# Engineering a nanobody against an iron-sulfur cluster assembly accessory protein

The target is an iron-sulfur cluster assembly accessory protein from a Nitrospirota bacterium.

Target sequence: MLKISEVAAEKAKEILKAEGKEGWGLRIFIHGSGCCGPSYGMDIDEKAAEGDQTVETNGLKVFCDSEAFASLTDKEMDFIKTEQGEGFVINNVGGTAPSCGSGCSGCED

Starting nanobody, numbered sequentially rather than by an antibody scheme: QVQLQESGGGSVQAGGSLTLSCAASGYTFRLYNMGWFRQAPGKENEGVAAILALSGTTTYADSVKGRFTISRDNAKDTVYLRMNSLKPEDTAIYYCASESILNFRYGEYDYWGQGTQVTVSS

This is the structural model for those sequences.
Amino acid sequence: MLKISEVAAEKAKEILKAEGKEGWGLRIFIHGSGCCGPSYGMDIDEKAAEGDQTVETNGLKVFCDSEAFASLTDKEMDFIKTEQGEGFVINNVGGTAPSCGSGCSGCED
Amino acid sequence: QVQLQESGGGSVQAGGSLTLSCAASGYTFRLYNMGWFRQAPGKENEGVAAILALSGTTTYADSVKGRFTISRDNAKDTVYLRMNSLKPEDTAIYYCASESILNFRYGEYDYWGQGTQVTVSS
């Protein structure tokens, strides 16, 4: 099951509230393959689609299809804020340092 | 259908001012970090200014600090670059770019405009 940090859940709910979409959730999907593994995308969605899995933690609903759900089993969603940008990231559970240390510049495949 | 369209470019004498605009469509604008980049003839593309989606934090290249100001208007889905005290070295094509906070990739911008020419005569 995808783990969601408290910071990430709070930011997602803040965005939903700002968009006038309280009670909605996030959809996470596989966007493609990157040099560091699968690329994930996120979108705002009102409810689960047919065949979706739903994860609910820290008051945040997350919808994903079976493929994305399986891929996210060992992953954690977090929110990162740097001088250069801010946004949601999905990392492996039990990874190392938080910040952006595992960027594409670090991929050696 | 994400589109970014720059406007406001043109020719100006050194010491003059211009304000660039970038109108965005096809996505929820307030969820995107926005940036301005420029490319002068024979040079690499360089970041000029950025403004973060949620915090509103702004950053600038050292070469433009104190002269340029980035701002955004989420009601109009538009980002601005106010350029004052322009120098011939500021002559370049200026590009608007955006990066979703929902698909954040450490300084990689997802969508780019067509660019607008700024020419500063001495």

All structures and binding outcomes here are computed predictions, with no affinity measurements behind them.

## CDR contacts around target Glu86 and Phe88

The variant Ser55His/Ile101Glu/Tyr106Trp ranks worse than the starting nanobody, which remains the working design. Originally, the backbone of binder Ser55 hydrogen-bonds to target Glu86, and binder Tyr106 grazes target Ile80. Binder Ile101 lies against target Glu86 and Gly87 and pairs its backbone with that of target Phe88. The variant cannot be placed reliably. A glutamate beside target Glu86 could be repelled, but the three mutations cannot be judged separately.

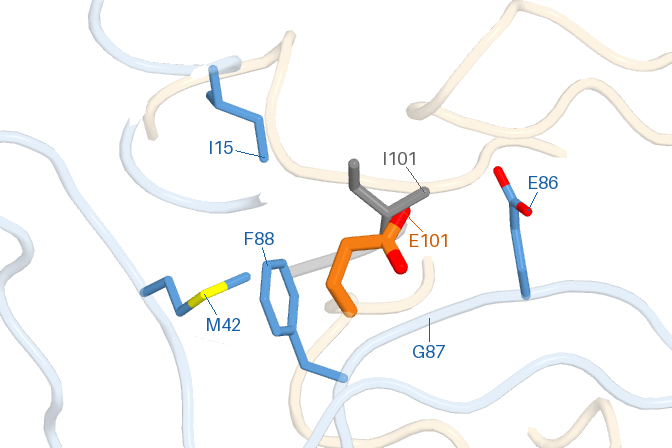
Ile101Glu is shown with the old side chain gray, the new one orange, and target residues including Glu86, Gly87 and Phe88 blue. Throughout, dashed lines are the polar contacts of just the one model drawn; the discussion ignores those that don't recur across predictions.

Thr57Phe, in CDR2, leaves predicted affinity about the same and is not kept. The threonine only brushes target Lys81, whereas the phenylalanine rests on target Gln84 and Gly85. The nanobody shifts, gaining a hydrogen bond from its Tyr32 to the backbone of target Met42 but losing the one from its Ser55 backbone to target Glu86. Gains and losses may cancel.

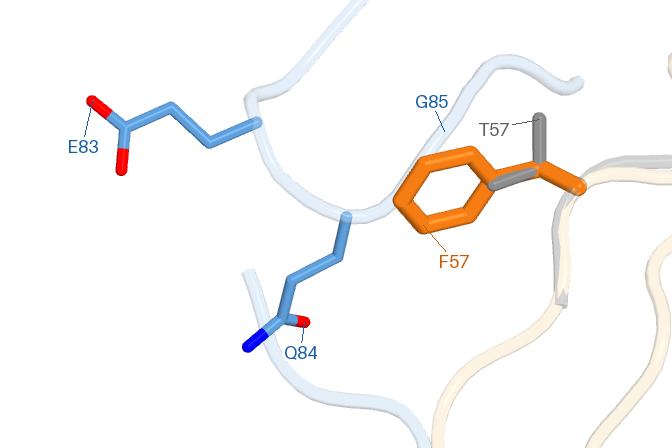
Thr57Phe appears beside target Glu83, Gln84 and Gly85, with the old binder overlaid on the new pose.

Asn33Leu/Ile101Leu is predicted to diminish binding sharply. Asn33, in CDR1, hydrogen-bonds to the backbone of target Glu86, which a leucine side chain cannot do. In CDR3, Ile101Leu moves the branch point of a side chain lying against target Glu86 and Gly87. Either change could spoil the fit, and the variant has no dependable pose to distinguish them.

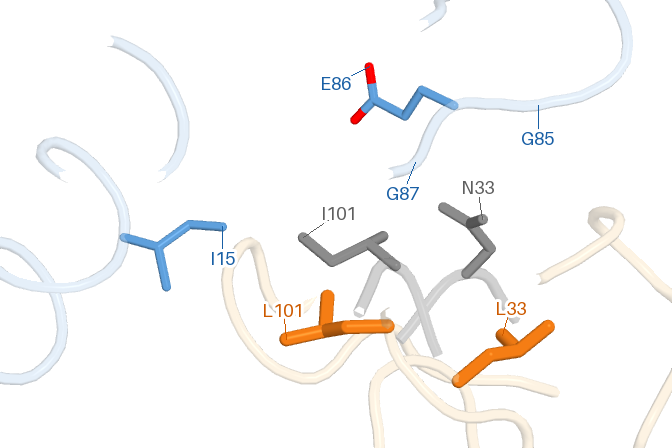
Ile101Leu and Asn33Leu are shown with target Ile15, Gly85, Glu86 and Gly87.

Ser55Asn/Ile101Val/Leu102Met ranks better and becomes the working design. Binder Asn55 lies against target Glu86 and hydrogen-bonds to it, while Val101 keeps the backbone pairing with target Phe88 and now also presses against that residue. Binder Leu102 touched target Met42 and Phe88; the longer, more flexible methionine reaches target Tyr40, Met42 and Ile90. The pose shifts, bringing binder Thr28 to target Glu19, Asp43 and Ile44. Better filling of a hydrophobic patch is plausible, though no single mutation can take the credit.

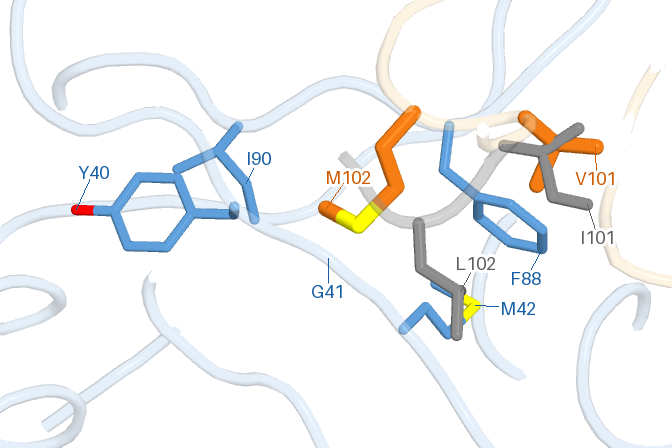
Leu102Met and Ile101Val appear with target Tyr40, Met42, Phe88 and Ile90, the old binder overlaid on the new pose.

## The target helix and neighboring strands

With Arg30Lys, in CDR1, predicted affinity is far lower. The arginine lies along Ala18 and Glu19 of the target helix and forms a salt bridge with that glutamate. The lysine variant yields no trustworthy pose despite keeping the charge, suggesting that the reach and hydrogen-bonding geometry of arginine's guanidinium group matter.

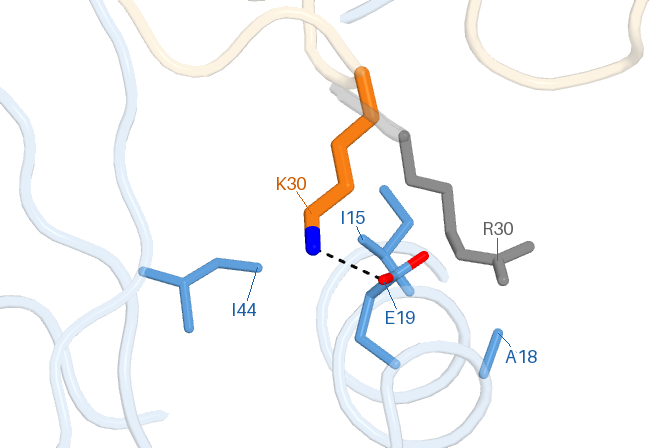
Arg30Lys is shown with target Ile15, Ala18, Glu19 and Ile44.

Tyr32Phe/Leu52Ser ranks worse. Binder Tyr32 lightly touched target Met42, but phenylalanine finds no stable partner. In CDR2, Leu52's contact with target Gly85 gives way to a serine contact with target Glu86. The shifted pose adds interactions through binder Asn33 and Phe104, yet Thr28 loses its hold on target Asp43 and Ile44, which may outweigh them.

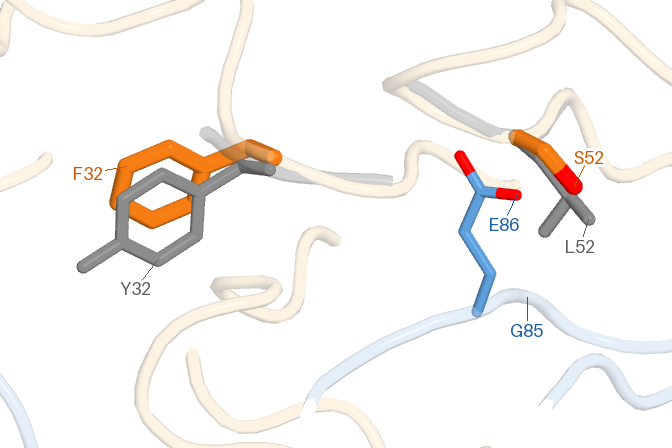
Leu52Ser and Tyr32Phe appear with target Gly85 and Glu86, the old binder superimposed on the new pose.

Leu52Ser/Tyr111Leu is predicted to diminish binding. Binder Leu52 rested on target Gly85, and Tyr111, in CDR3, on target His31; neither replacement keeps a consistent contact. CDR1 also loses some packing against the target helix. The smaller side chains probably fall short of the surface, although their separate costs are unknown.

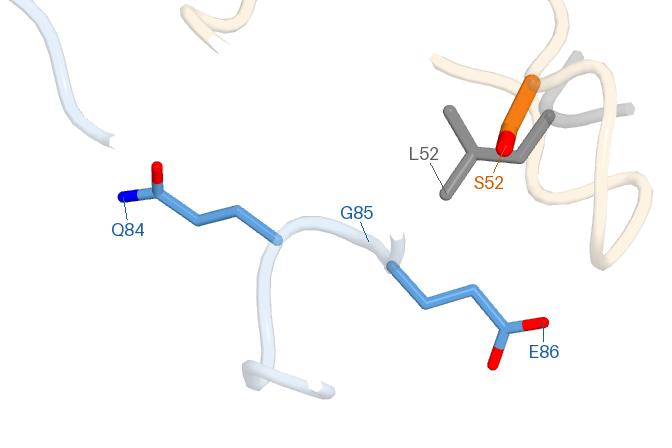
Leu52Ser is shown near target Gln84, Gly85 and Glu86.

Predicted affinity is lower for Leu54Val. This CDR2 leucine spans target Lys11 and Ile15 on the helix and target Phe79 and Glu86 on the strands. Valine, one carbon shorter, retains only the strand contacts, and binder Thr28 parts from target Ile44. The position seems to need reach as well as hydrophobicity.

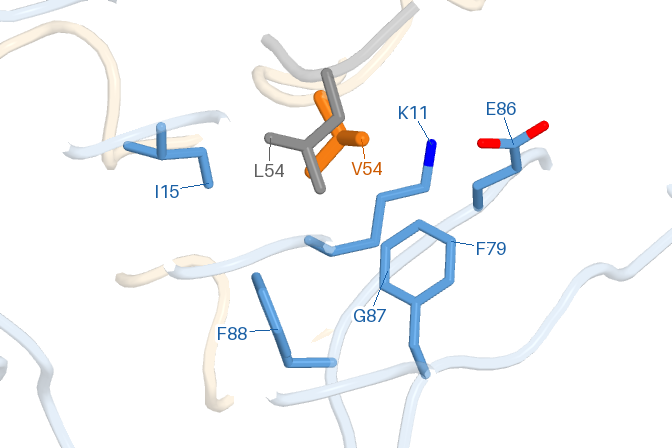
Leu54Val is shown among target Lys11, Ile15, Phe79 and Glu86.

Tyr27His/Arg30Thr ranks worse than the working design. Binder Tyr27 only skimmed target Asp43, and histidine makes no lasting contact. Binder Thr30 hydrogen-bonds to target Glu19 but gives up arginine's salt bridge and packing, while neighboring Thr28 loses contacts with target Glu19 and Asp43. A weakened grip on the helix is the likely explanation.

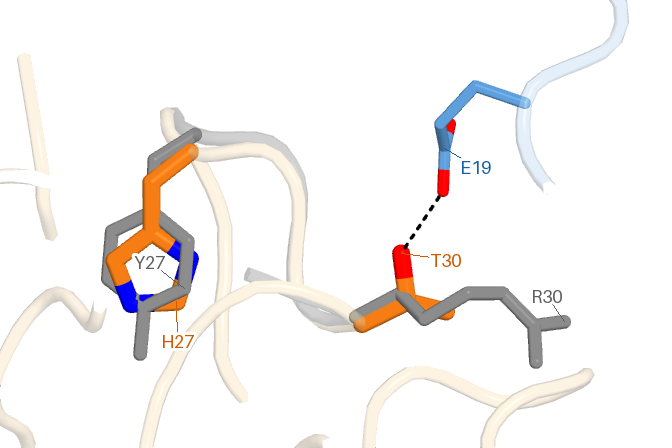
Arg30Thr and Tyr27His appear with target Glu19, the old binder overlaid on the new pose.

Leu31Ile, in CDR1, is predicted to diminish binding. Leucine touches target Ile15, Met42, Asp43 and Ile44, whereas its isomer loses both target isoleucines. Elsewhere, binder Tyr106 gains a contact while Thr28 and Arg105 lose some. Branching nearer the backbone apparently keeps the side chain from filling the hydrophobic space between helix and strand.

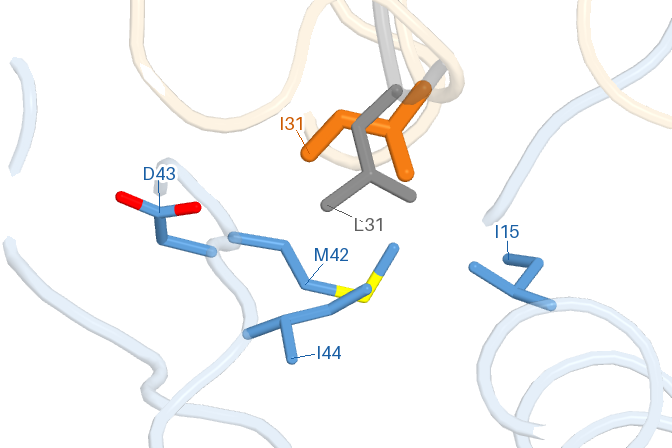
Leu31Ile is shown with target Ile15, Met42, Asp43 and Ile44.

Tyr27Arg/Arg30His/Phe104His ranks far worse. It removes the arginine that pairs with target Glu19 and puts a more polar ring where binder Phe104 covered target Ile80 and Gly85 through Gly87. Without a reliable pose the cause is uncertain, but a new arginine at binder position 27 evidently does not rescue the variant.

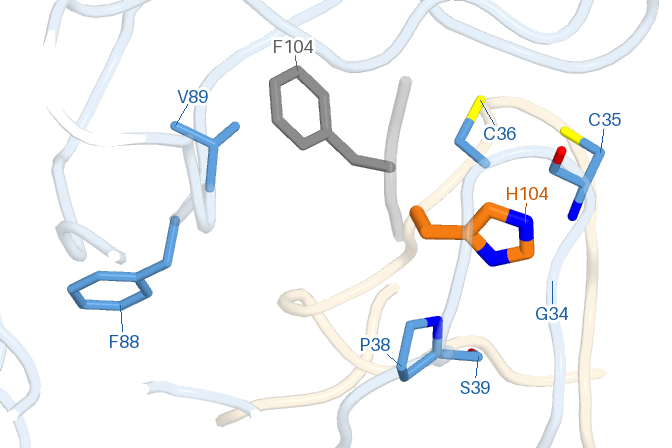
Phe104His appears with target Cys36, Ser39, Phe88 and Val89, the variant overlaid on the earlier design's pose.

## The target backbone near Gly85 and Tyr40

Leu52Asn/Glu99Thr is predicted to boost binding, and both mutations are carried forward. Binder Asn52 preserves the contact with target Gly85 and adds a hydrogen bond to the backbone of target Glu86, a natural partner for a short amide. Binder Tyr32, Thr57 and Phe104 gain contacts with target Met42, Gln84 and Thr82, respectively. Binder position 99 has no persistent contact before or after, though removing its charge could help indirectly.

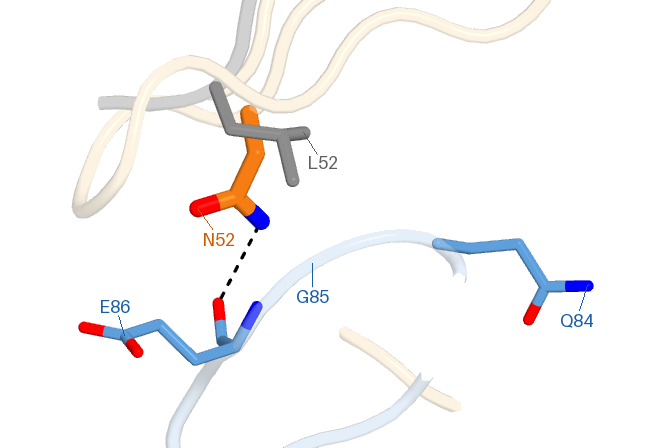
Leu52Asn is shown beside target Gln84, Gly85 and Glu86.

For Asn52Leu/Asn103Val, predicted affinity is much lower. The restored leucine touches target Lys81, Gly85 and Glu86 but lacks the hydrogen bond. In CDR3, Asn103 hydrogen-bonded to target Ser39 and the backbone of target Tyr40, whereas valine merely grazes that strand. Binder Asp110 also loses its bond to target Ser39. Together, these losses suggest that nonpolar contact is a poor substitute for polar pairing here.

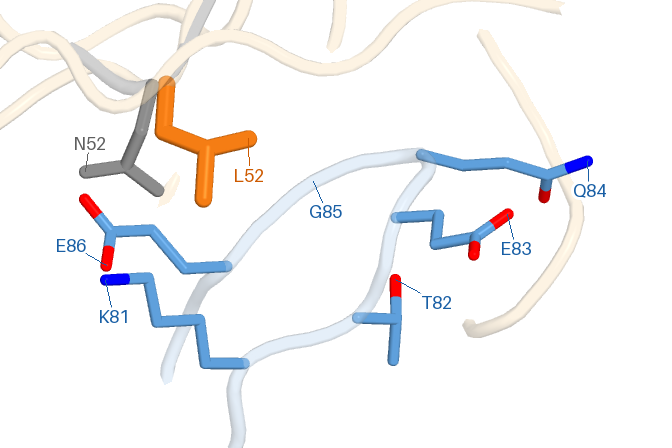
Asn52Leu appears with target Lys81 through Glu86, the old binder superimposed on the new pose.

Leu31Tyr/Asn52Gln/Asn103Gln ranks worse. Binder Tyr31 gains a hydrogen bond to target Glu19 but loses target Ile15 and Ile44. The longer amides change backbone partners, from target Glu86 to Gln84 for binder position 52 and from target Tyr40 to Pro38 for position 103. Binder Tyr32 likewise switches from target Met42 to His31. The larger residues find new hydrogen bonds, but perhaps at the expense of a closer fit.

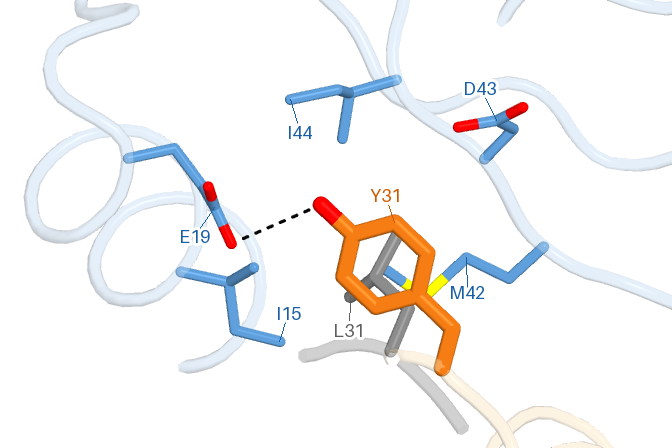
Leu31Tyr is shown with target Ile15, Glu19, Met42, Asp43 and Ile44.

## The CDR3 flank and the CDR2 tip

Predicted affinity is higher with Phe104Leu/Asp110Tyr, which becomes the working design. Binder Leu104 keeps the phenylalanine's contacts except for target Thr82. Binder Tyr110 retains the aspartate's contact with target His31 and hydrogen bond to target Ser39, and now also lies against that serine. The added surface or the loss of negative charge may help, but neither mutation is tested alone.

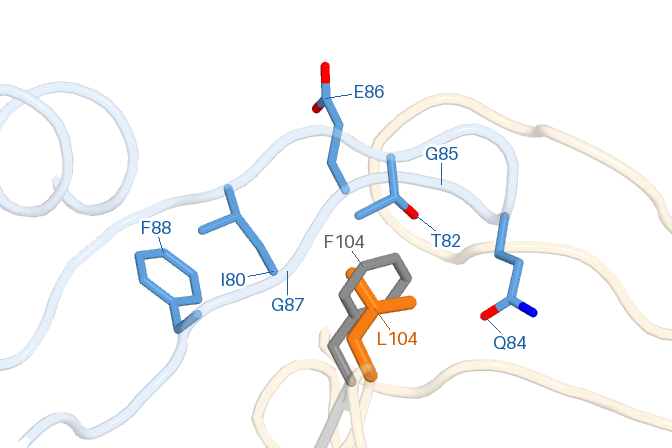
Phe104Leu is shown with target Ile80, Thr82 and Gly85 through Gly87.

Tyr106Pro, in CDR3, ranks better and is kept. The tyrosine only brushed target Pro98, and proline has no regular target partner. Binder Tyr110 moves its hydrogen bond from target Ser39 to the backbone of target Tyr40, while binder Leu104 leaves target Gly85 and Glu86. These contacts do not clearly explain the gain; proline may stiffen the loop in a favorable shape.

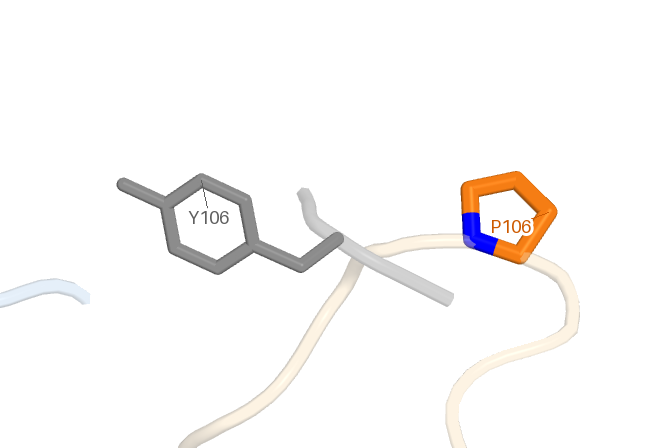
Tyr106Pro is shown with the old binder overlaid on the new pose and no target residue close enough to draw.

Asn55Phe/Leu104Tyr is predicted to diminish binding greatly. Binder Phe55 keeps the contact with target Glu86 and adds target Lys11. Binder Tyr104 stays on target Ile80, trading target Gly87 for Thr82 and Val89. Other CDR3 contacts appear, but binder Tyr110 loses its bond to target Tyr40, and binder Thr57 leaves target Gln84. Added bulk may disturb the fit, although the contacts alone do not explain so large a drop.

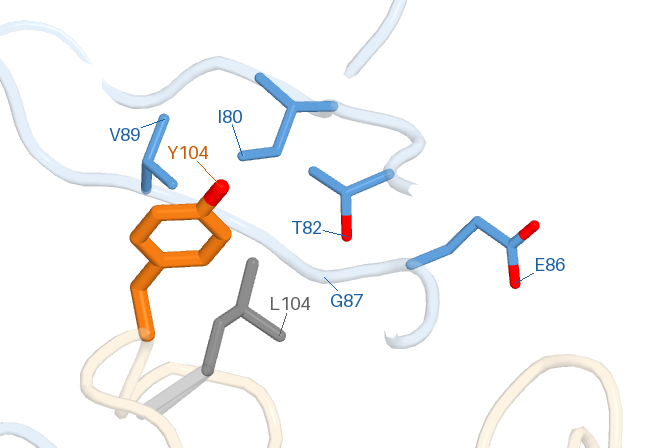
Leu104Tyr is shown with target Ile80, Thr82, Gly87 and Val89.

Asn55Gln ranks far worse and is not kept. Like asparagine, glutamine touches target Glu86, and it adds a hydrogen bond to that residue's backbone and a contact with target Gly85. These gains leave the result unexplained. A size limit at binder position 55 is possible, since the histidine and phenylalanine variants, though carrying other mutations, also rank worse.

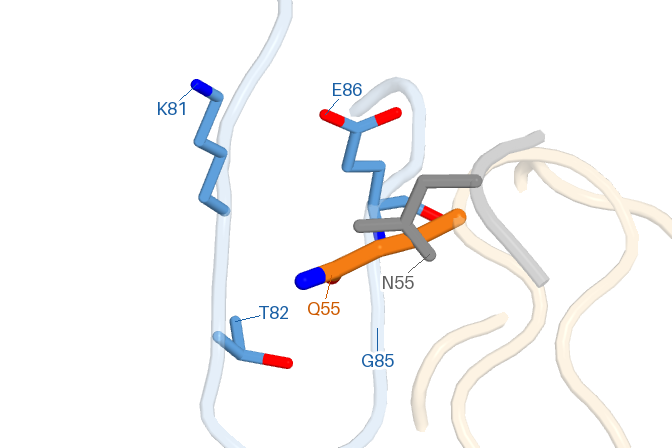
Asn55Gln is shown with target Lys81, Thr82, Gly85 and Glu86.

## The whole interface

The best design carries Leu52Asn/Ser55Asn/Glu99Thr/Ile101Val/Leu102Met/Phe104Leu/Tyr106Pro/Asp110Tyr. It ranks far better than the starting nanobody, and its interface is predicted with confidence.

Final sequence: QVQLQESGGGSVQAGGSLTLSCAASGYTFRLYNMGWFRQAPGKENEGVAAINALNGTTTYADSVKGRFTISRDNAKDTVYLRMNSLKPEDTAIYYCASTSVMNLRPGEYYYWGQGTQVTVSS

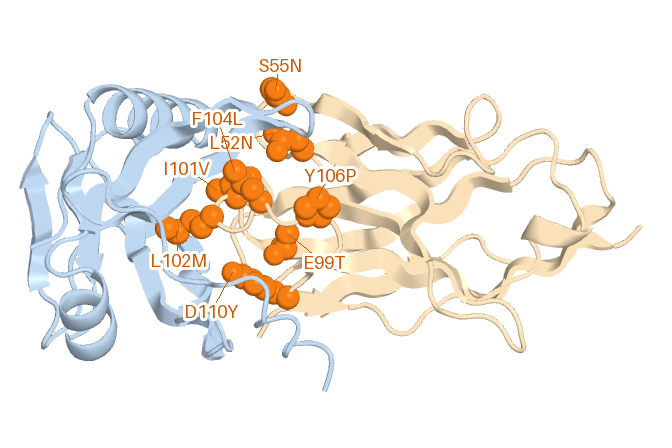
The final complex shows the target in pale blue and the binder in pale orange, with side chains changed from the start as orange spheres.

Along the target helix, the predictions favor arginine at binder position 30, paired with target Glu19, and leucines at 31 and 54, reaching target Ile15. Even a conservative single mutation at any of these positions lowers predicted affinity.

Around target Gly85 and Glu86, they favor short amides at binder positions 52 and 55. In CDR3, they favor Val101 beside target Phe88, Met102 among target Tyr40, Met42 and Ile90, asparagine at 103, Leu104 against target Ile80, and tyrosines at 110 and 111 beside target His31. Most of these preferences rest on combined mutations, whereas binder Pro106 helps on its own without a steady target contact.

The predictions argue against replacing binder Arg30, reshaping Leu31 or Leu54, and enlarging Asn55. More tentatively, they disfavor an acid at binder position 101 and nonpolar replacements for its hydrogen-bonding asparagines. Overall, they favor side chains of matching length and shape over those that simply add contacts.